Scientist: The target is a methyltransferase domain-containing protein from Bacillota.

Target sequence: MLKSNKNLMKTSSKIQELYTKRALHYESLYINRLGWGKELDAFFHNSNYLQTSLKILDAGCGTGVITRTLYKIAEEKGYEGLVFHAFDLTQGMLDIFQKQIIEKGIKNVKLEQADVLNPDSLPSNWNEYGLIISSALLEYIPKENVNSALSNLKQLLKDGGILLIFITRHNFVTSLAGKFWWKINLFEEDKFIAILQNVGFNKIEQKNLPSLWSKYIMVFEVS

Starting minibinder sequence: DDEFDVEILLGMAPNAEEARDFLEYVWEEFEEASRRARRRGDRRRGRRRRGRQRRFMRAIERLIRRKFPDDREVRRLARRELRRARRAA

Computed backbone of the complex, before any changes:
């Protein structure tokens, strides 16, 4: 939601500290109190995305809720040999994520500061993913660059790999939050599907969230 | 659920000043939506909006009491807007 904002990256270190503090507040409110963490846990626990030896990329990872959720489930289910990579444009988010990794004893997660619009900002061996997750990233990309962001992610997939997208649903509540707080772009469902088709994704499936979160978040599985 | 919606929206206000600014923004958006419904003569849409406005303002008022217990001005504003929403019904 506030994972990356290019205009904020050009500001002073005092503004960076404020943005980081807001990110911690967002994590406490949305993930813990409003149950987004539980929603993600249930979604991935009841899905078939994880398997032994899977290479996973968390694109626009923020404080790492997706990666931490997947890591926990992989341990619970006994999957081994997983590779977890994650990147975000905002170093403050990555610092929070790194702290969580250390505190929870999480191993084999690699973090990079990188821009989805600039593939060269990623290490050269960050490719051939079986699963890429994009959560609360595309909303912050200028609309004219969203196709490019998606194309760059598509090129990082291995043959048969899946891109799983969590993106803000357009409604009255999210338009208020998106305009006033988050400074994000909102997409109509049918128009976002058209964007996915134009990028070259031929298999597009919309997944359901069973709770109140379905009012705010759309989920697309594409390959 | 109106309380979930309000938590999504107002829970991010870092202080009472931004909460006051957001409160006024929300009220104006509801008023504009009501004006559009009246111009179109759409009574069903108008009734739905007024009902939602009342519930939403009640949820906002409760959250402001919890989040900013020591700020008399923002609490008074939230109570005022809730009263306005109740009278508009």
């Amino acid at each position: 939601m506030l994972k990356s904002n290019k205009n904020l990256m050009k500001t002073s270190s005092k503004i960076q500290e404020l943005y980081t503090k807001r990110a911690l507040h967002y994590e406490s409110l949305y993930i813990n109190r409003l149950g987004w963490g539980k929603e993600l846990d249930a979604f991935f626990h009841n899905s078939n995305y994880l398997q032994t030896s899977l290479k996973i990329l968390d694109a626009g990872c923020g404080t790492g809720v997706i990666t931490r959720t997947l890591y926990k489930i992989a341990e619970e289910k006994g999957y081994e040999g997983l590779v977890f990579h994650a990147f975000d444009l905002t170093q403050g988010m990555l610092d929070i994520f790194q702290k969580q990794i250390i505190e929870k004893g999480i191993k084999n997660v690699k973090l990079e500061q990188a821009d989805v619009l600039n593939p060269d900002s990623l290490p050269s061996n960050w490719n051939e993913y079986g699963l890429i997750i994009s959560s609360a990233l595309l909303e912050y990309i200028p609309k004219e660059n969203v196709n490019s962001a998606l194309s760059n992610l598509k090129q990082l997939l291995k043959d048969g790999g899946i891109l799983l997208i969590f993106i803000t649903r357009h409604n009255f509540v999210t338009s208020l939050a998106g305009k006033f707080w988050w400074k994000i772009n909102l997409f109509e469902e049918d128009k976002f599907i058209a964007i996915l088709q134009n990028v070259g994704f031929n298999k597009i499936e919309q997944k359901n969230l069973p709770s109140l979160w379905s009012k705010y978040i759309m989920v697309f599985e594409v390959s | 659920d109106d309380e979930f919606d309000v938590e999504i929206l107002l829970g991010m206000a870092p202080n009472a000043e931004e909460a006051r600014d957001f409160l006024e923004y929300v009220w104006e958006e509801f008023e504009e939506a009501s004006r559009r419904a009246r111009r179109r003569g759409d009574r069903r849409r108008g009734r739905r909006r007024r009902g939602r406005q009342r519930r939403f303002m009640r949820a906002i008022e409760r959250l402001i009491r919890r989040k900013f217990p020591d700020d008399r001005e923002v609490r008074r504003l939230a109570r005022r807007e809730l009263r306005r929403a109740r009278r508009a019904a």

All structures and changes in binding here are predictions, not measurements.

What does the binder mutation L9→K do?

Colleague: Predicted binding is greatly reduced, so the starting design stays. In binder helix 1, L9 rests against target V173, L176 and A177 and makes a backbone hydrogen bond to W181. The mutant has no reliable pose, plausibly because burying a charge in that hydrophobic patch is costly.

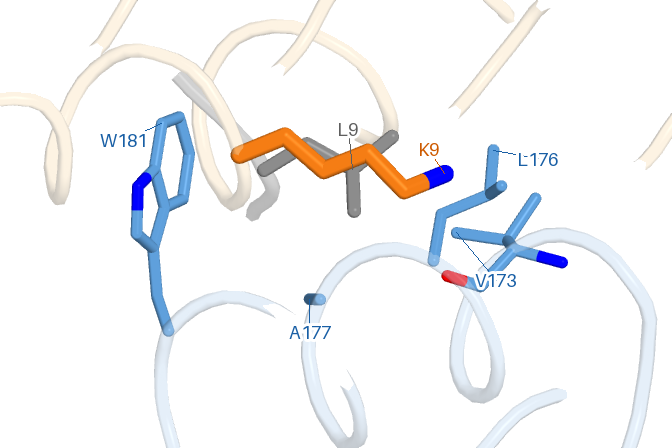
L9→K beside target V173, L176, A177 and W181, with the old side chain gray, the new one orange and target residues blue. Each close-up shows one of several predicted models, with close polar atoms joined by dashes; the text goes by what most predictions agree on, which may be fewer bonds.

Scientist: What about F4→Y, E7→D and I8→P together in helix 1?

Colleague: This mutant ranks far lower and is dropped. Originally, binder F4 and I8 pack against target W213 and Y216, E7 forms a salt bridge with target R33, and I8 makes a backbone hydrogen bond to target Y30. The mutant cannot be placed confidently. Proline may distort the helix, but its effect isn't isolated.

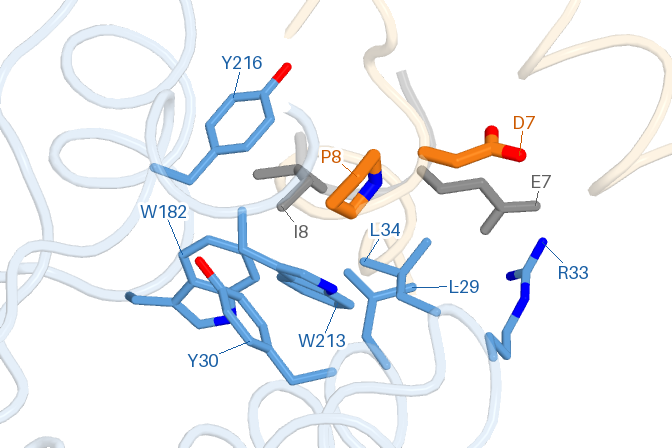
I8→P and E7→D near target Y30, R33, L34, W213 and Y216.

Scientist: And F4→W alone?

Colleague: Predicted binding is essentially unchanged, so F4 stays. Tryptophan meets the same target residues, L34, L212, W213 and Y216, while binder M12 picks up target W182. The site seems to accept a larger aromatic ring without rewarding it.

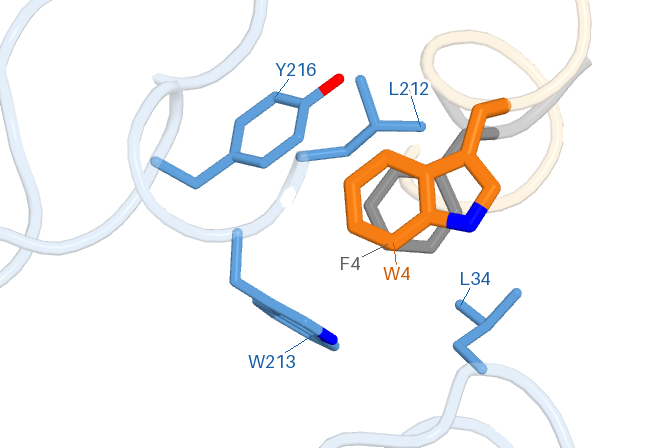
F4→W among target L34, L212, W213 and Y216.

Scientist: How does I8→F fare?

Colleague: The modelled interface improves, making this the best design so far. F8 keeps isoleucine's contacts with target Y30, W213 and Y216 and also reaches V173, suggesting that the ring fills this hydrophobic space better. Elsewhere, binder M12 gains contacts with target H25 and W182, although binder Y25 loses target K179 and binder K67 approaches the like-charged target R33.

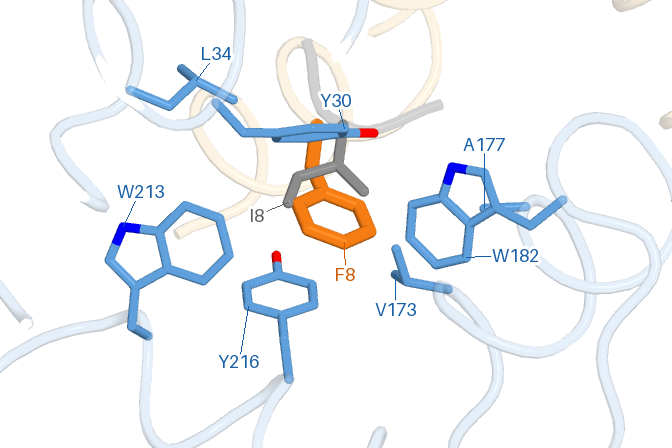
I8→F with target Y30, V173, W213 and Y216.

Scientist: Suppose M12→A in helix 1 and D21→E in helix 2 are added to that?

Colleague: The pair is expected to enhance affinity, and both are carried forward. Alanine gives up methionine's packing against target Y26, L29, Y30 and W182, but keeps W181 and the backbone hydrogen bond to H25. Binder E7 gains target L29, while position 21 only grazes target F180 before and after. A smaller residue might let helix 1 settle better, though neither mutation appears alone.

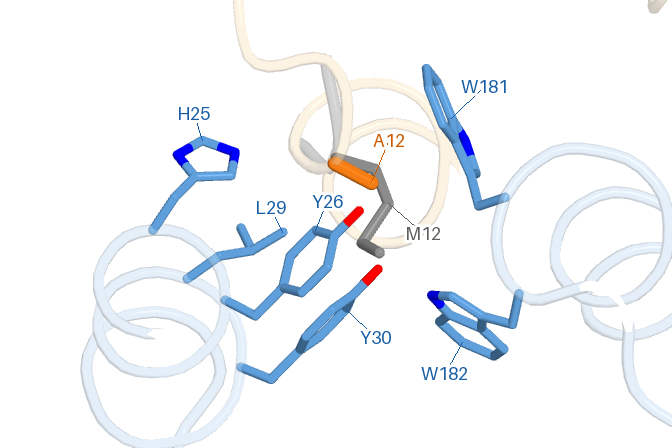
M12→A near target H25, Y26, L29, Y30, W181 and W182.

Scientist: What happens with F4→A and E7→N?

Colleague: The modelled interface deteriorates sharply, and neither is kept. A4 only brushes target L212 and Y216, while N7 loses the salt bridge to target R33 and the packing against L29. Binder F8 also loses target L34. A new contact between binder F56 and target L176 apparently cannot compensate for a loosened helix 1.

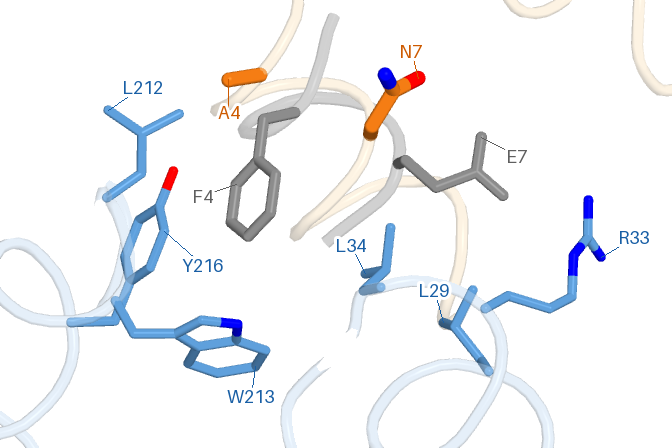
F4→A and E7→N with target L29, R33, L34, L212, W213 and Y216.

Scientist: What does Q53→R in helix 3 do?

Colleague: It ranks lower, so Q53 remains. Neither side chain touches the target consistently, and the contacts don't explain the drop.

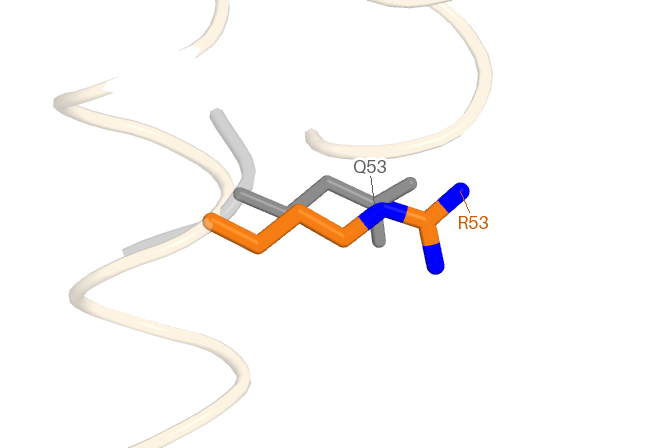
Q53→R, with no target residue close enough to draw.

Scientist: And F30→Y in helix 2?

Colleague: Predicted binding is reduced, and the mutant is set aside. Both rings lie against target F172, so the contacts offer no clear reason why the added hydroxyl costs anything here.

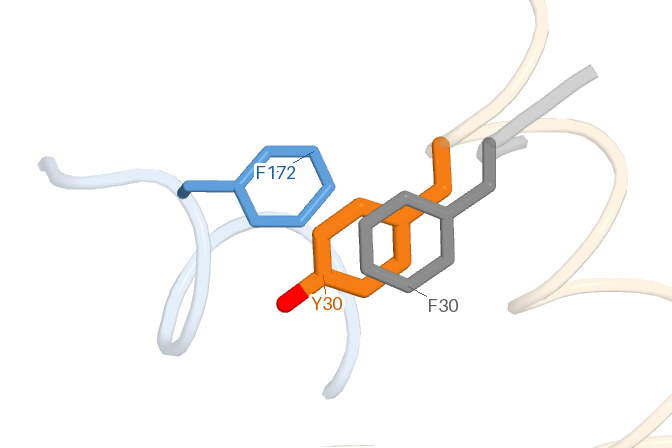
F30→Y beside target F172.

Scientist: Back in helix 1, how about E7→Y with G11→K?

Colleague: They are expected to reduce affinity greatly and are discarded. No dependable pose emerges to compare contacts with. Tyrosine cannot reproduce E7's salt bridge to target R33, and lysine may crowd the spot where G11 makes a backbone hydrogen bond to target H25. Either could contribute.

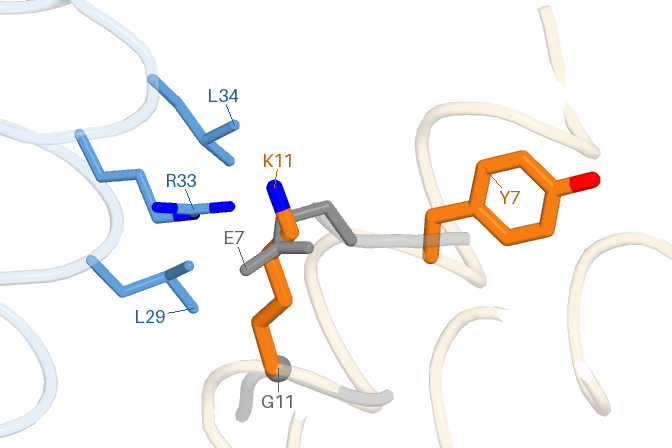
E7→Y and G11→K laid onto the earlier design's pose, near target L29, R33 and L34.

Scientist: What about D1→L with E7→F?

Colleague: That mutant ranks far below the best design so far, and its placement is uncertain. D1, at the binder's N-terminus, pairs with target K215, as E7 does with target R33. Hydrophobic replacements cannot form those salt bridges, which may explain the loss. Both acids stay.

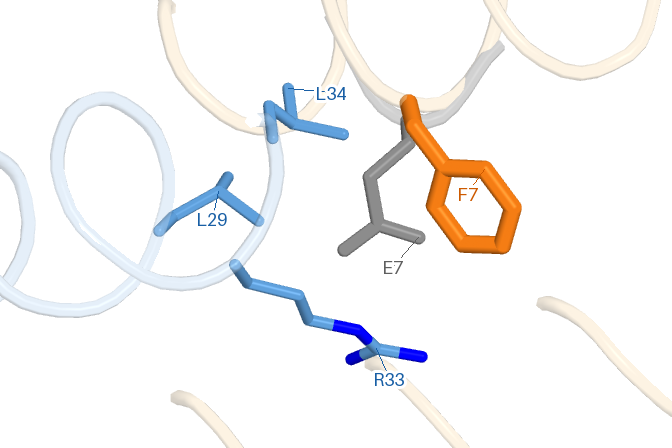
E7→F near target L29, R33 and L34.

Scientist: How does E18→I in helix 2 compare?

Colleague: The modelled interface deteriorates, so E18 is retained. Isoleucine still touches target W181 but loses the salt bridge to R22, and binder A12 loses its backbone hydrogen bond to target H25. Glutamate probably suits this spot because it offers both packing and a complementary charge.

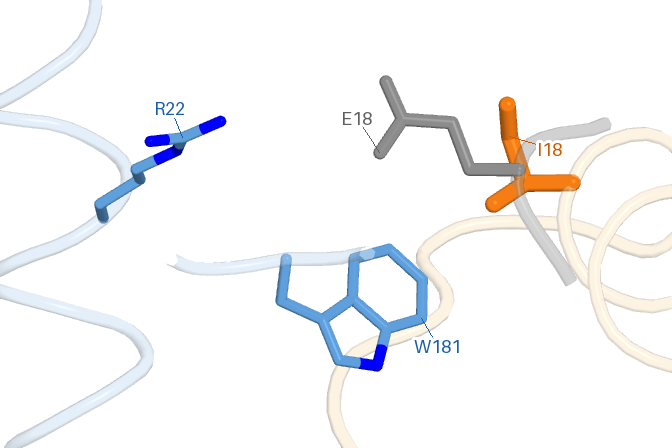
E18→I with target R22 and W181.

Scientist: What comes of A12→P together with E29→A?

Colleague: Predicted binding is reduced, and neither is adopted. P12 adds packing against target Y26 and L29 but loses the backbone hydrogen bond to H25. In helix 2, A29 scarcely reaches target L176, where glutamate rested. Helix strain from proline or the lost contacts could be responsible.

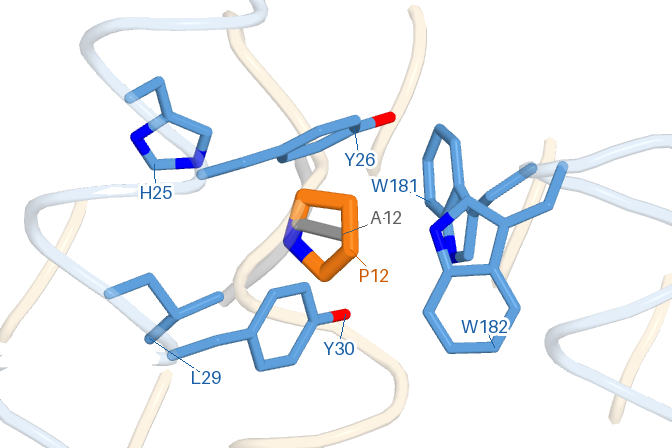
A12→P near target H25, Y26, L29 and W181.

Scientist: And A13→L, in the loop after helix 1?

Colleague: It ranks far lower, so alanine stays. A13 sits against target W181, and the mutant has no trustworthy pose. The likely reading is that there is too little room for leucine.

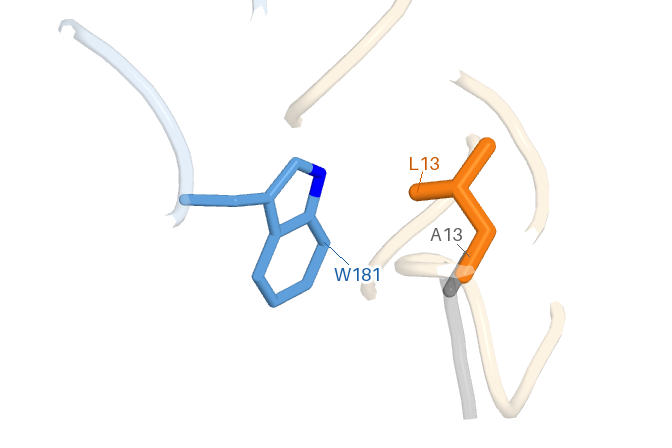
A13→L beside target W181.

Scientist: What about its neighbour, P14→L?

Colleague: Predicted binding is improved, and L14 joins the best design so far. Proline only skims target R22, H25 and W181, whereas leucine packs against R22 and H25. The backbone hydrogen bond to target H25 also shifts from binder A12 to A13. Longer reach and a less constrained loop may both help.

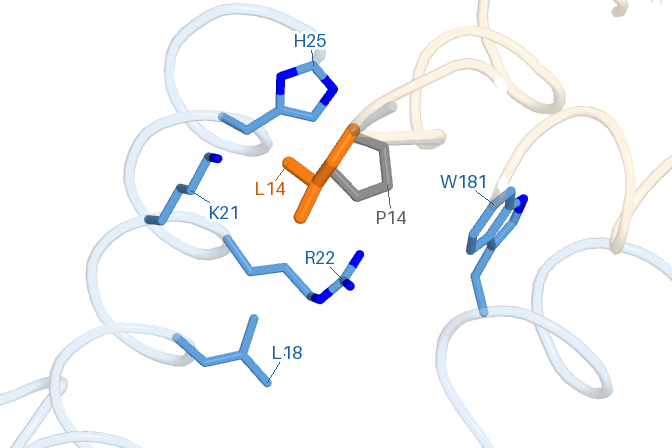
P14→L with target L18, K21, R22, H25 and W181.

Scientist: How do F4→M, E7→W and A12→F do together?

Colleague: The modelled interface deteriorates badly, and none is kept. F12 gains target Y26, L29 and W182 and a backbone hydrogen bond to H25. However, M4 loses target W213, W7 has no stable contact in place of the salt bridge, and binder F8 loses target W182 and its hydrogen bond to Y30. The added bulk may shift helix 1 out of position.

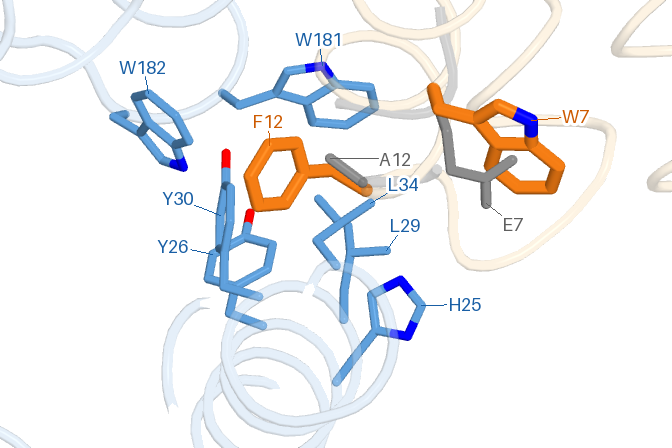
A12→F and E7→W near target H25, Y26, L29, L34, W181 and W182.

Scientist: What does V26→M with F30→Y do in helix 2?

Colleague: The pair ranks higher, and both are carried forward. Neither V26 nor F30 holds a steady target contact at this stage, whereas M26 reaches target L176 and Y30 meets target F172. Binder F8 also gains target A177, and binder E29 gains target F172. Since F30→Y alone ranks lower in an earlier background, the benefit may come from methionine or from the combination.

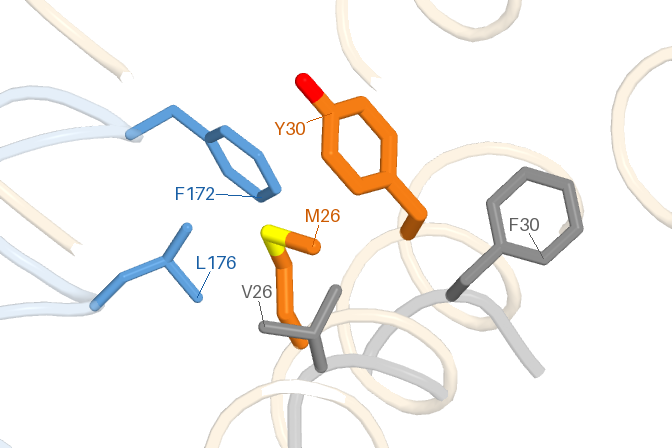
V26→M and F30→Y with target F172 and L176.

Scientist: And I60→V in helix 3?

Colleague: Predicted binding stays about the same, and I60 remains. Neither residue makes lasting contact with the target, which fits a neutral result.

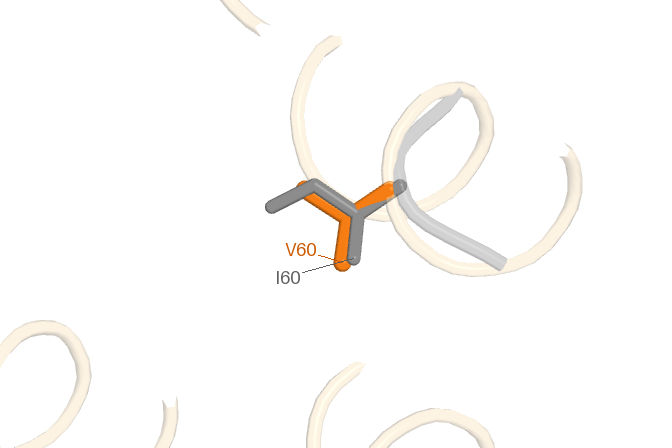
I60→V, with no target residue near enough to show.

Scientist: What about G46→L and L63→Q in helix 3, with R75→I in helix 4?

Colleague: This mutant is expected to enhance affinity, so all three are kept. None of these positions engages the target steadily before or after, and binder E29 loses target F172, so the contacts leave the gain unexplained. Leucine favors a helix more than glycine does, but an effect on the binder's fold is only a guess.

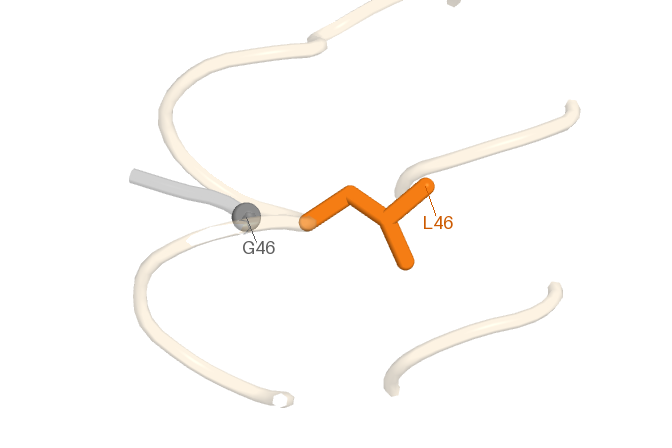
G46→L, with no target residue within drawing range.

Scientist: Which design is best overall?

Colleague: That one, which carries I8→F, M12→A, P14→L, D21→E, V26→M, F30→Y, G46→L, L63→Q and R75→I. It ranks far higher than the start, and its interface is predicted with confidence.

Final sequence: DDEFDVEFLLGAALNAEEAREFLEYMWEEYEEASRRARRRGDRRRLRRRRGRQRRFMRAIERQIRRKFPDDREVIRLARRELRRARRAA

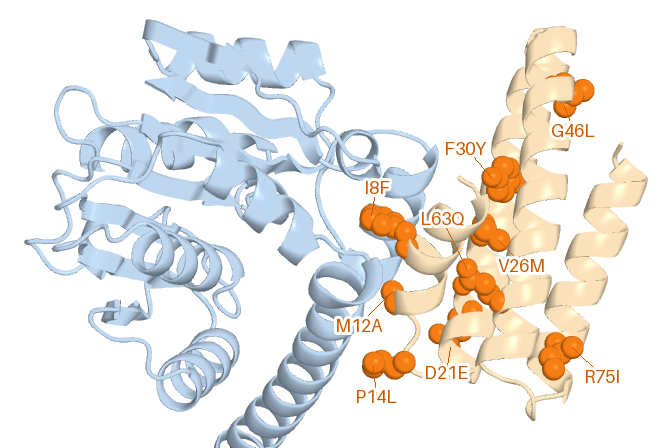
The final complex, with the target pale blue, the binder pale orange and side chains that differ from the start as orange spheres.

Scientist: So what does this target want from a binder?

Colleague: The predictions favor a hydrophobic face on helix 1, with aromatic rings at binder positions 4 and 8 against target L34, W213 and Y216, and leucine at 9 against target V173, L176 and A177. They favor acids at binder positions 7 and 18, facing target R33 and R22, although position 7 only ever changes alongside others. Binder D5 likewise pairs with target K215.

Near target H25 and W181, the preferred pattern is small residues at binder positions 11 to 13, most clearly 13, followed by leucine at 14. On helix 2, binder F22 and Y25 cover target L176 and F180, while the favored M26 and Y30 pair extends the packing to target F172.

The predictions argue against a positive charge at binder position 9, bulk at 13 and giving up the salt bridges. Less directly, they also argue against proline within helix 1 and removing the ring at position 4.